# Substitutions in an antibody Fv modelled against Shewanella CsgE

The target was the curli production assembly/transport component CsgE from Shewanella.

Target sequence: MKVKISIILILLFSLSSQAYELKFYANPVPFSPYVEDIDGLLESAVSRNHWTYRVEEGRRYAHLEYKSYRIEVELLVENGGVSIVELSVARPECKRKCSIDQDKVDAWLVGMRRHIALAVTKAFREDALKQIYL

Starting Fv, with the heavy and light chains each numbered sequentially: VH: DVQLQQSGAELVRPGASVKLSCKASGYTFTDYDVHWVKQTPVHGLEWIGAIDPGDGDTAYSQKFKGKATKTADKSSSTAYMELRSLTSEDSAVYYCTISRRFGGFLSYWGQGTLVTVSS VL: DIVMTQSPKSMSMSVGERVTLSCKASENSTHTVSWYQQKPEQSPKLLIYGTYVRYTGVPDRFTGSGSATDFTLTLSSVQAEDLADYYCGQKYNDKITFGAGTKLELK

Modelled complex:
Amino acid sequence: MKVKISIILILLFSLSSQAYELKFYANPVPFSPYVEDIDGLLESAVSRNHWTYRVEEGRRYAHLEYKSYRIEVELLVENGGVSIVELSVARPECKRKCSIDQDKVDAWLVGMRRHIALAVTKAFREDALKQIYL
Amino acid sequence: DVQLQQSGAELVRPGASVKLSCKASGYTFTDYDVHWVKQTPVHGLEWIGAIDPGDGDTAYSQKFKGKATKTADKSSSTAYMELRSLTSEDSAVYYCTISRRFGGFLSYWGQGTLVTVSS
Amino acid sequence: DIVMTQSPKSMSMSVGERVTLSCKASENSTHTVSWYQQKPEQSPKLLIYGTYVRYTGVPDRFTGSGSATDFTLTLSSVQAEDLADYYCGQKYNDKITFGAGTKLELK
């Protein structure tokens, strides 16, 4: 009883501390070993909404040029999950009303996370169907 | 193995110019922006400007326009910064440092070059 | 230009204490910060990028957080080797600005 309670409290404290410091889109999308081609999955998922995917020296990036915004993110693939890290936001070609609307930027990043999560779910469903018919 | 090797310390007179160098190795020179940062005890770190060595495009802090000129030589993987019309307020340590084109952070720093302007 | 305001200017700490450093942006147009550590007689070293991501080799006692205009660097348990100046920095429209720094000293 005591040992089980202590383990649960430690795990809850750790998760709470990390989540307290993260925006929603930064919360990892879990994936499992059934995802064989994470780069193909990520490229397909982010490209749906004007993002361009790049891998450079083992690090994964996406950039967006949309509505005068230029946004760059890193896609961290670690600990069995994918998370989105905002690297830079600019409006270099903007002439009028050029403040950055962070609520819009955040919504676009949440959208990216959603598409990644959908792609992971589709990959899991397709793998499960293969196992049924084999 | 990313390295930024900066030129040696400079002792110069007021009104002179100095040209600092930053030789890069261990990465593709044109994939990173090269930044220059001034450091004094009073002001801490101050960003001077950056150059894209691929196309020579530059950005400057407003404070350093007219004081600093940046160039890059792709064939030698070396960035340069010239400081002109030196005064005692230009005495500082000057760093070169780099960022990826997609990143907003300065991942590798040179060892710094001390510039001392004395009469 | 975006002004980054760091506080406190300096602090004295004992080994093992928890430390929180503050960095505030002058406009809600800065959305990610980096944190740099500079030990005496050394070049600055990247600790945190993307507001909360530890750079390679950075101990997990360093934690970055924040959003909008308010950003923090927290050391959960200060070590003697953490005595340094700490700077926040941000990039907006291809220009970088730093805070004035926070000096962390050992009592």

Every structure here was computed, and every effect on binding comes from a calculation on the modelled interface rather than from an experiment.

## Step 1: heavy S107T + light V53I

We began with two substitutions. Heavy S107, in CDR-H3, had no steady contact with CsgE, while light V53, in CDR-L2, rested against target L76 and V85.

Together they were predicted to weaken binding greatly, and the starting design remained the parent sequence. The variant could not be placed reliably on the target. Both side chains had grown by one carbon, but this step could not tell us which mattered.

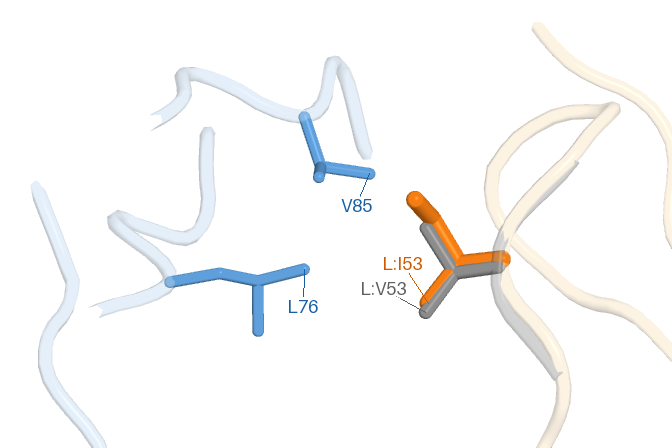
Light V53I near target L76 and V85, with the variant laid onto the earlier pose, the old side chain gray, the new one orange and target residues blue. Throughout, dashed lines are the polar contacts of just the one model drawn; the text follows the consensus of the predictions, so the two can differ.

## Step 2: light V53I

Next came light V53I alone, at that same hydrophobic contact with target L76 and V85.

Predicted affinity decreased sharply, again without a dependable pose. So this substitution was enough to cause a large loss, and we set it aside. Isoleucine is chemically close to valine, which suggested that the patch was sensitive to size or shape.

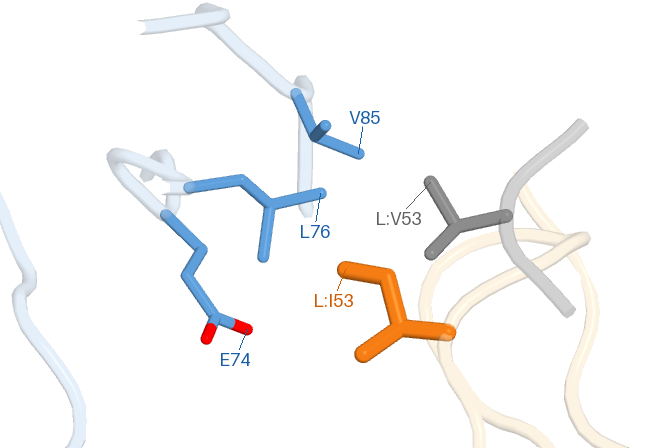
Light V53I beside target E74, L76 and V85.

## Step 3: light D94E

In CDR-L3, light D94 formed a salt bridge with target R70. Glutamate kept the charge and added a methylene.

The substitution was predicted to be damaging and was dropped. With the binding mode uncertain, we could only infer that the longer side chain positioned its charge less comfortably.

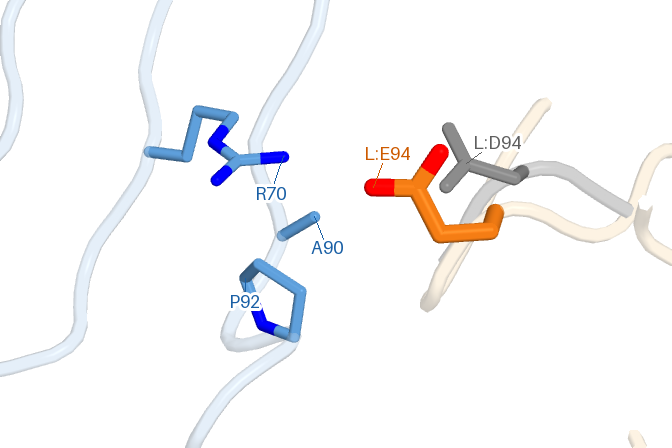
Light D94E with target R70, A90 and P92.

## Step 4: light Y49F

Light Y49, a framework residue, hydrogen-bonded to target R59 and E74 and lay against E74 and L87. Phenylalanine retained the ring without its hydroxyl.

This was predicted to destabilize the complex severely, so tyrosine stayed. No convincing pose emerged. The likely cost was the loss of a group that can both donate and accept hydrogen bonds, well suited to sitting between an arginine and a glutamate.

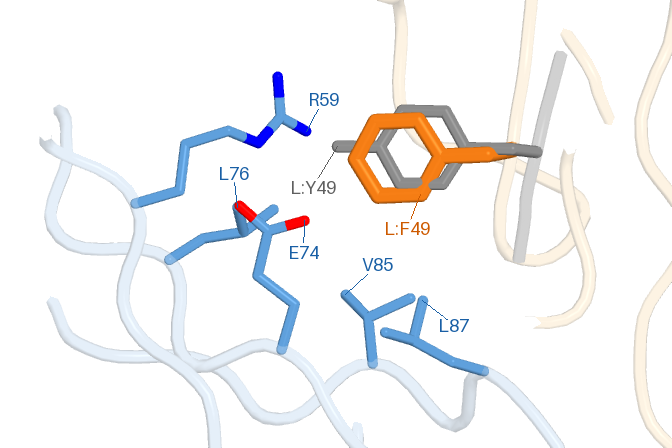
Light Y49F among target R59, E74, L76, V85 and L87.

## Step 5: light Y49D

The same tyrosine, with its links to target R59, E74 and L87, was then replaced by aspartate.

Predicted affinity fell steeply, and the parent sequence was unchanged. The model gave no trustworthy placement. Aspartate might in principle pair with R59, but it is short, lacks a ring and could repel E74. The two variants suggested that this site needed a hydroxyl carried on a ring.

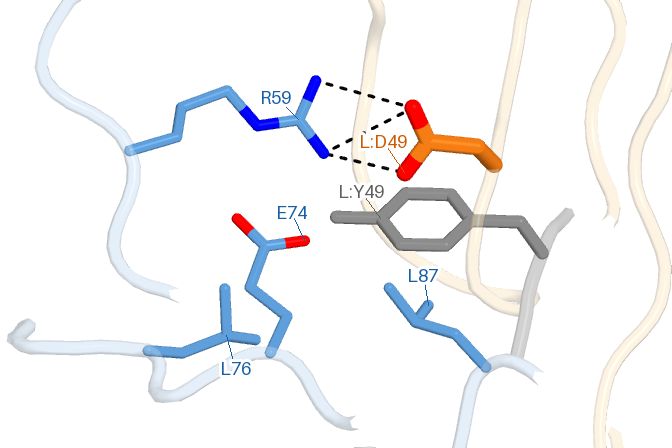
Light Y49D with target R59, E74, L76 and L87.

## Step 6: light T32Y

Light T32, in CDR-L1, only grazed target E86 and L87. Here it became tyrosine.

The substitution was predicted to be highly damaging, and we left it behind. The pose was unresolved, but a bulky ring may simply not have fitted against this target strand. Sparse contact does not always mean spare room.

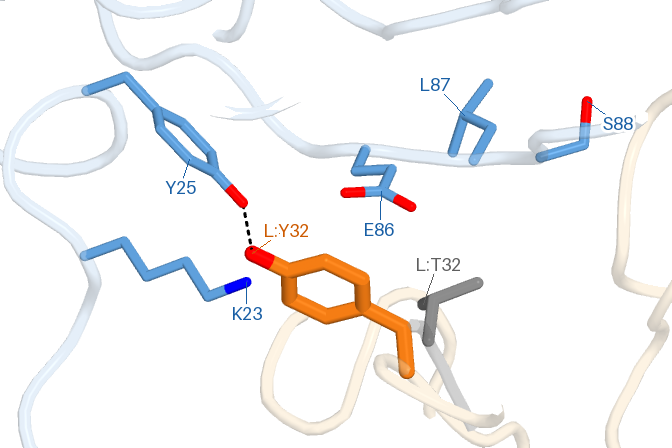
Light T32Y near target K23, Y25, E86, L87 and S88.

## Step 7: heavy R100E

Heavy R100, in CDR-H3, made a salt bridge with target E56 and leaned on Y61. Glutamate reversed its charge.

Binding was predicted to weaken drastically, so arginine was retained. Although no reliable complex was obtained, the chemistry offered a likely reason: an attraction to E56 would become a repulsion, and the shorter side chain would cover less of Y61.

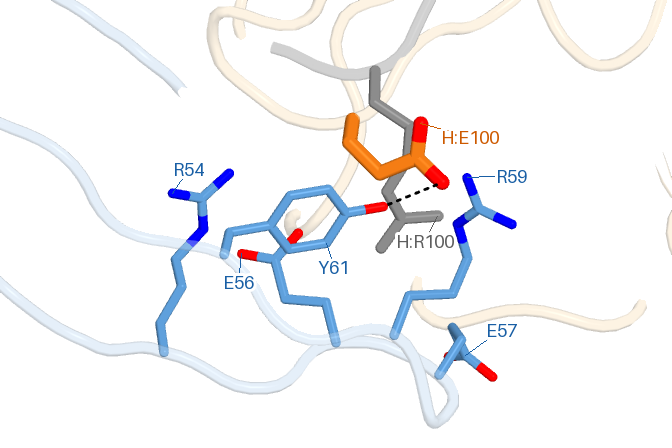
Heavy R100E with target R54, E56, E57, R59 and Y61.

## Step 8: light H31T + T32V

Two neighbors in CDR-L1 changed together. Light H31 had touched and hydrogen-bonded to target Q102, and light T32 had brushed E86 and L87.

The pair was predicted to strengthen binding and became the parent sequence. Light T31 kept the Q102 interactions and added a hydrogen bond to target E86, while light V32 settled against E86. Elsewhere, light Y92 gained a hydrogen bond to the backbone of target C98. A small hydroxyl beside a compact nonpolar group plausibly suited both the charged tip and the aliphatic stem of E86, though neither substitution could be credited alone.

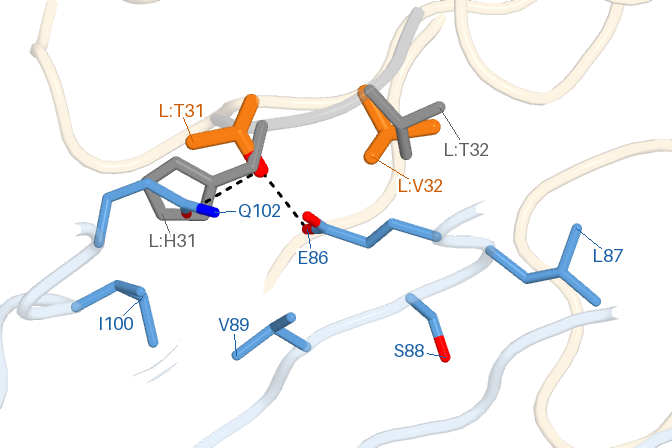
Light H31T + T32V with target E86, L87, S88, V89, I100 and Q102.

## Step 9: light V53I

On this new background we returned to light V53, still against target L76 and V85, and substituted isoleucine.

The complex was predicted to be strongly destabilized, and valine stayed. The variant had no credible pose, so the altered CDR-L1 had evidently not made the extra carbon acceptable.

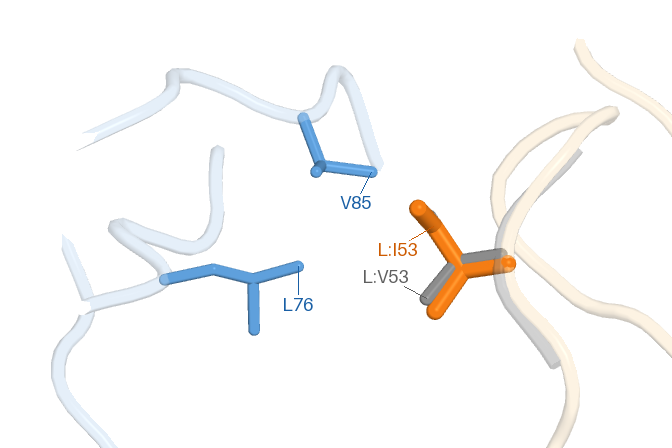
Light V53I next to target L76 and V85.

## Step 10: light V32Y + Y92S

Light V32 lay against target E86. Light Y92, in CDR-L3, contacted target I100 and hydrogen-bonded to the backbone of C98. This step put a ring at the first position and removed one from the second.

Predicted affinity decreased dramatically, and neither substitution was carried forward. The binding mode was uncertain. Crowding at light 32 would agree with step 6, and serine could have left I100 uncovered, but the two effects could not be separated.

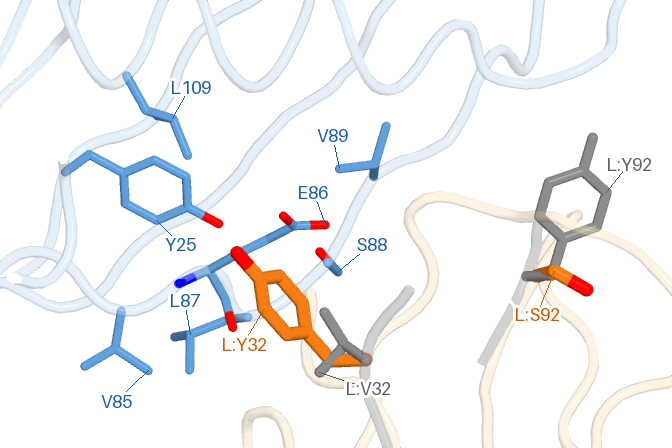
Light V32Y + Y92S, laid onto the earlier pose, with target Y25, V85, E86, L87, S88, V89 and L109.

## Step 11: light Y52D

In CDR-L2, light Y52 nestled against target L22 and A26 and hydrogen-bonded to the backbone of I84. It was exchanged for aspartate.

This was predicted to be very damaging, and the parent sequence stood. The model did not settle on a pose. A short, charged side chain was probably a poor substitute for a ring on this largely nonpolar surface.

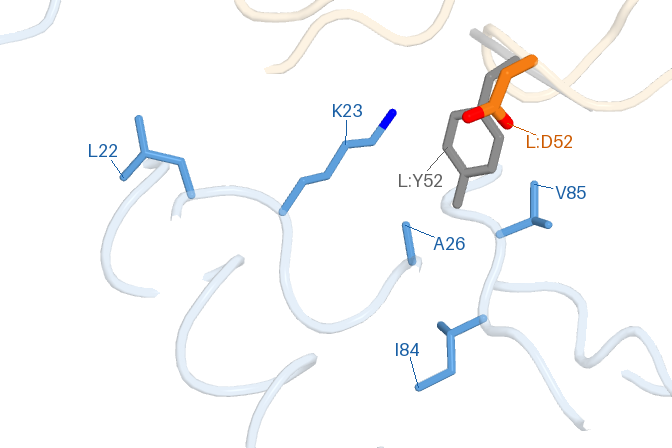
Light Y52D with target L22, K23, A26, I84 and V85.

## Step 12: heavy F102V

Heavy F102, in CDR-H3, spread across target H63, R70 and E72, while its backbone hydrogen-bonded to S88. Valine offered a smaller hydrophobic group.

The substitution was predicted to weaken binding greatly and was discarded. Heavy V102 touched target Y61 and E72, but the H63, R70 and S88 interactions were gone, as was the bond from light Y92 to target C98. A broad, flat ring apparently spanned these strands in a way valine could not.

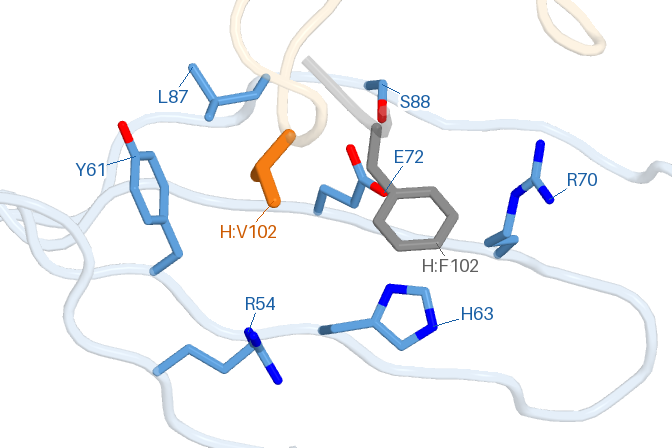
Heavy F102V with target R54, Y61, H63, R70, E72, L87 and S88.

## Step 13: light T31S

Light T31 hydrogen-bonded to target E86 and Q102 and rested on Q102. Serine kept the hydroxyl and shed the methyl.

Predicted affinity increased, making this the parent sequence. Light S31 preserved those interactions and added a hydrogen bond to target K23, although light Y92 lost its bond to target C98. Without the methyl, the hydroxyl may have been freer to orient among its polar partners.

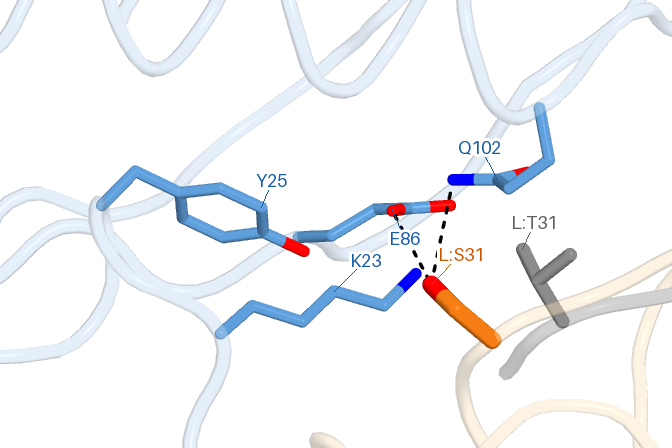
Light T31S with target K23, Y25, E86 and Q102.

## Step 14: light V53I

With light S31 in place, isoleucine was again substituted for light V53 at the target L76 and V85 patch.

It was predicted to destabilize the complex severely and was not kept. This time we could see light I53 touching both residues, while contacts disappeared elsewhere: the hydrogen bond from heavy R100 to target Y61, and the packing of heavy F102 on target E72 and light Y52 on target A26. The extra bulk may have nudged the whole Fv out of position, which would fit the earlier isoleucine results.

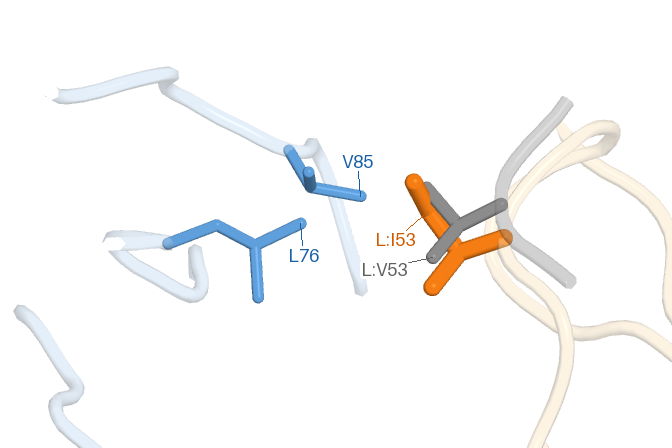
Light V53I against target L76 and V85.

## Step 15: light D94E

We also revisited light D94, the salt-bridge partner of target R70, with glutamate.

Here predicted affinity decreased sharply, so aspartate remained. Light E94 kept the salt bridge and even touched target A90, but light S31 no longer rested on target Q102, nor light Y52 on target A26. Accommodating the longer side chain may have shifted the light chain, so preserving the charge pair was not enough.

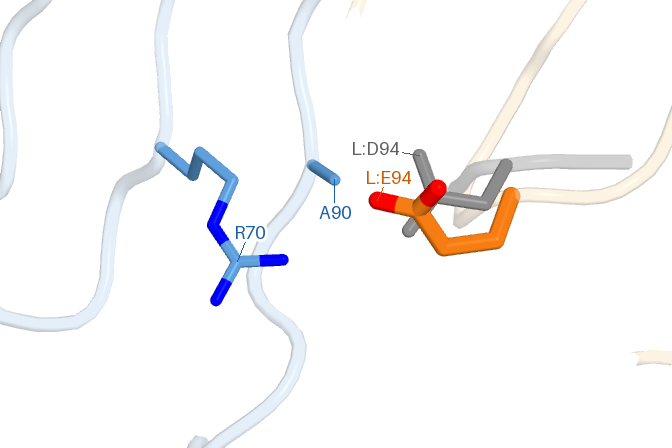
Light D94E with target R70 and A90.

## Step 16: light K91N

Light K91, in CDR-L3, made only glancing contact with target S88. It became the shorter, neutral asparagine.

The substitution was predicted to be advantageous and entered the parent sequence. Light N91 itself scarcely touched S88, so its own contacts did not explain the gain. Nearby, light N93 formed a backbone-to-backbone hydrogen bond with target V89, while heavy F105 lost contact with target L87. Perhaps removing the lysine let CDR-L3 settle against the target strand.

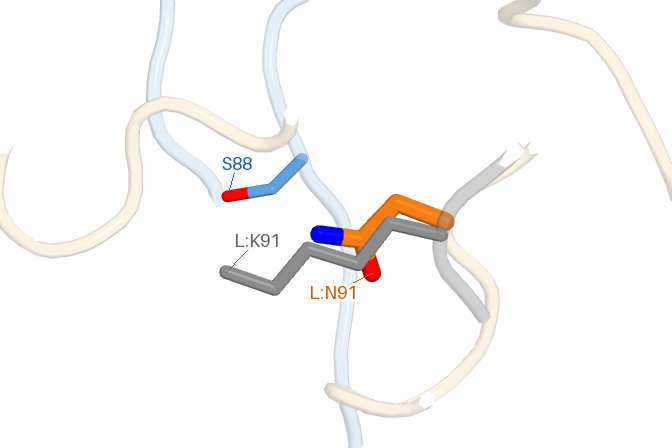
Light K91N beside target S88.

## Step 17: light T30S

Light T30, in CDR-L1, had no persistent target contact and was changed to serine.

This was predicted to be tolerated, with essentially no change in binding, and the parent sequence was retained. Serine also stayed clear of CsgE, which probably explained why the methyl mattered so little.

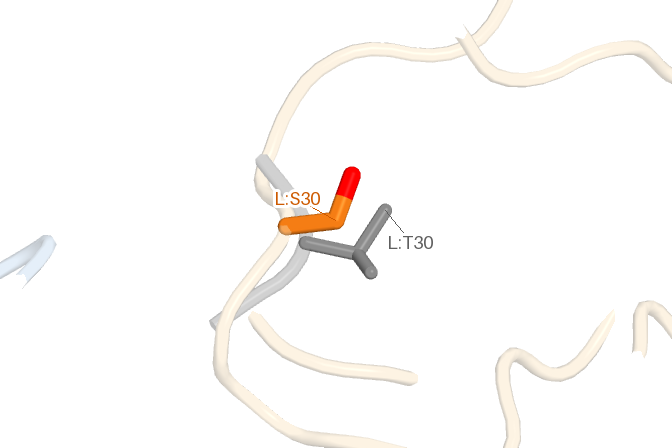
Light T30S, with no target residue close enough to be drawn.

## The resulting design and what CsgE asked of a binder

The best design came from step 16 and carried light H31S + T32V + K91N. Its interface was modelled with confidence, and its predicted binding was much stronger than at the start.

Final sequence: VH: DVQLQQSGAELVRPGASVKLSCKASGYTFTDYDVHWVKQTPVHGLEWIGAIDPGDGDTAYSQKFKGKATKTADKSSSTAYMELRSLTSEDSAVYYCTISRRFGGFLSYWGQGTLVTVSS VL: DIVMTQSPKSMSMSVGERVTLSCKASENSTSVVSWYQQKPEQSPKLLIYGTYVRYTGVPDRFTGSGSATDFTLTLSSVQAEDLADYYCGQNYNDKITFGAGTKLELK

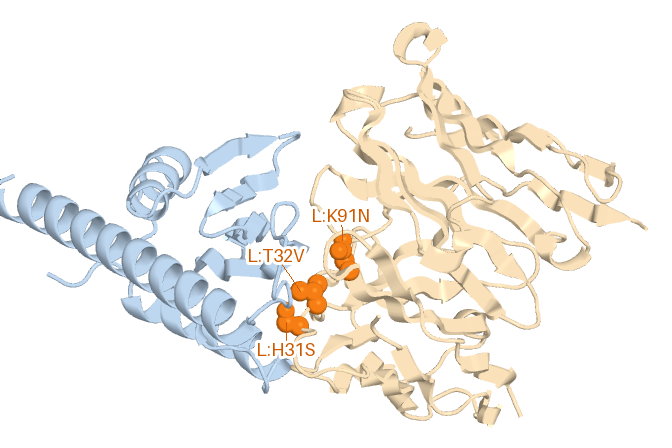
The whole final complex, with the target pale blue, the binder pale orange and side chains that differ from the start shown as orange spheres.

Across the target's strands, the predictions favored a positive charge at heavy 100 for target E56, a broad aromatic ring at heavy 102 over H63, R70 and E72, and a short acid at light 94 for R70. They favored tyrosine at light 49, bonding to target R59 and E74, tyrosine at light 52 by A26, I84 and V85, and valine at light 53 against L76 and V85. Light Y92 and N93 held the target stretch around V89, R91 and I100, though neither was varied alone.

The predicted gains came with compact residues: serine at light 31, valine at light 32 beside target E86, and asparagine rather than lysine at light 91. Light S31's hydrogen bonds were not evident in the final model, so their role remained tentative.

The predictions argued against reversing the charge at heavy 100, removing the rings at heavy 102 or light 49 and 52, dropping the hydroxyl at light 49, or adding a ring at light 32. They also disfavored even one extra carbon at light 53 or 94, where a side chain could keep its own partner while contacts were lost elsewhere.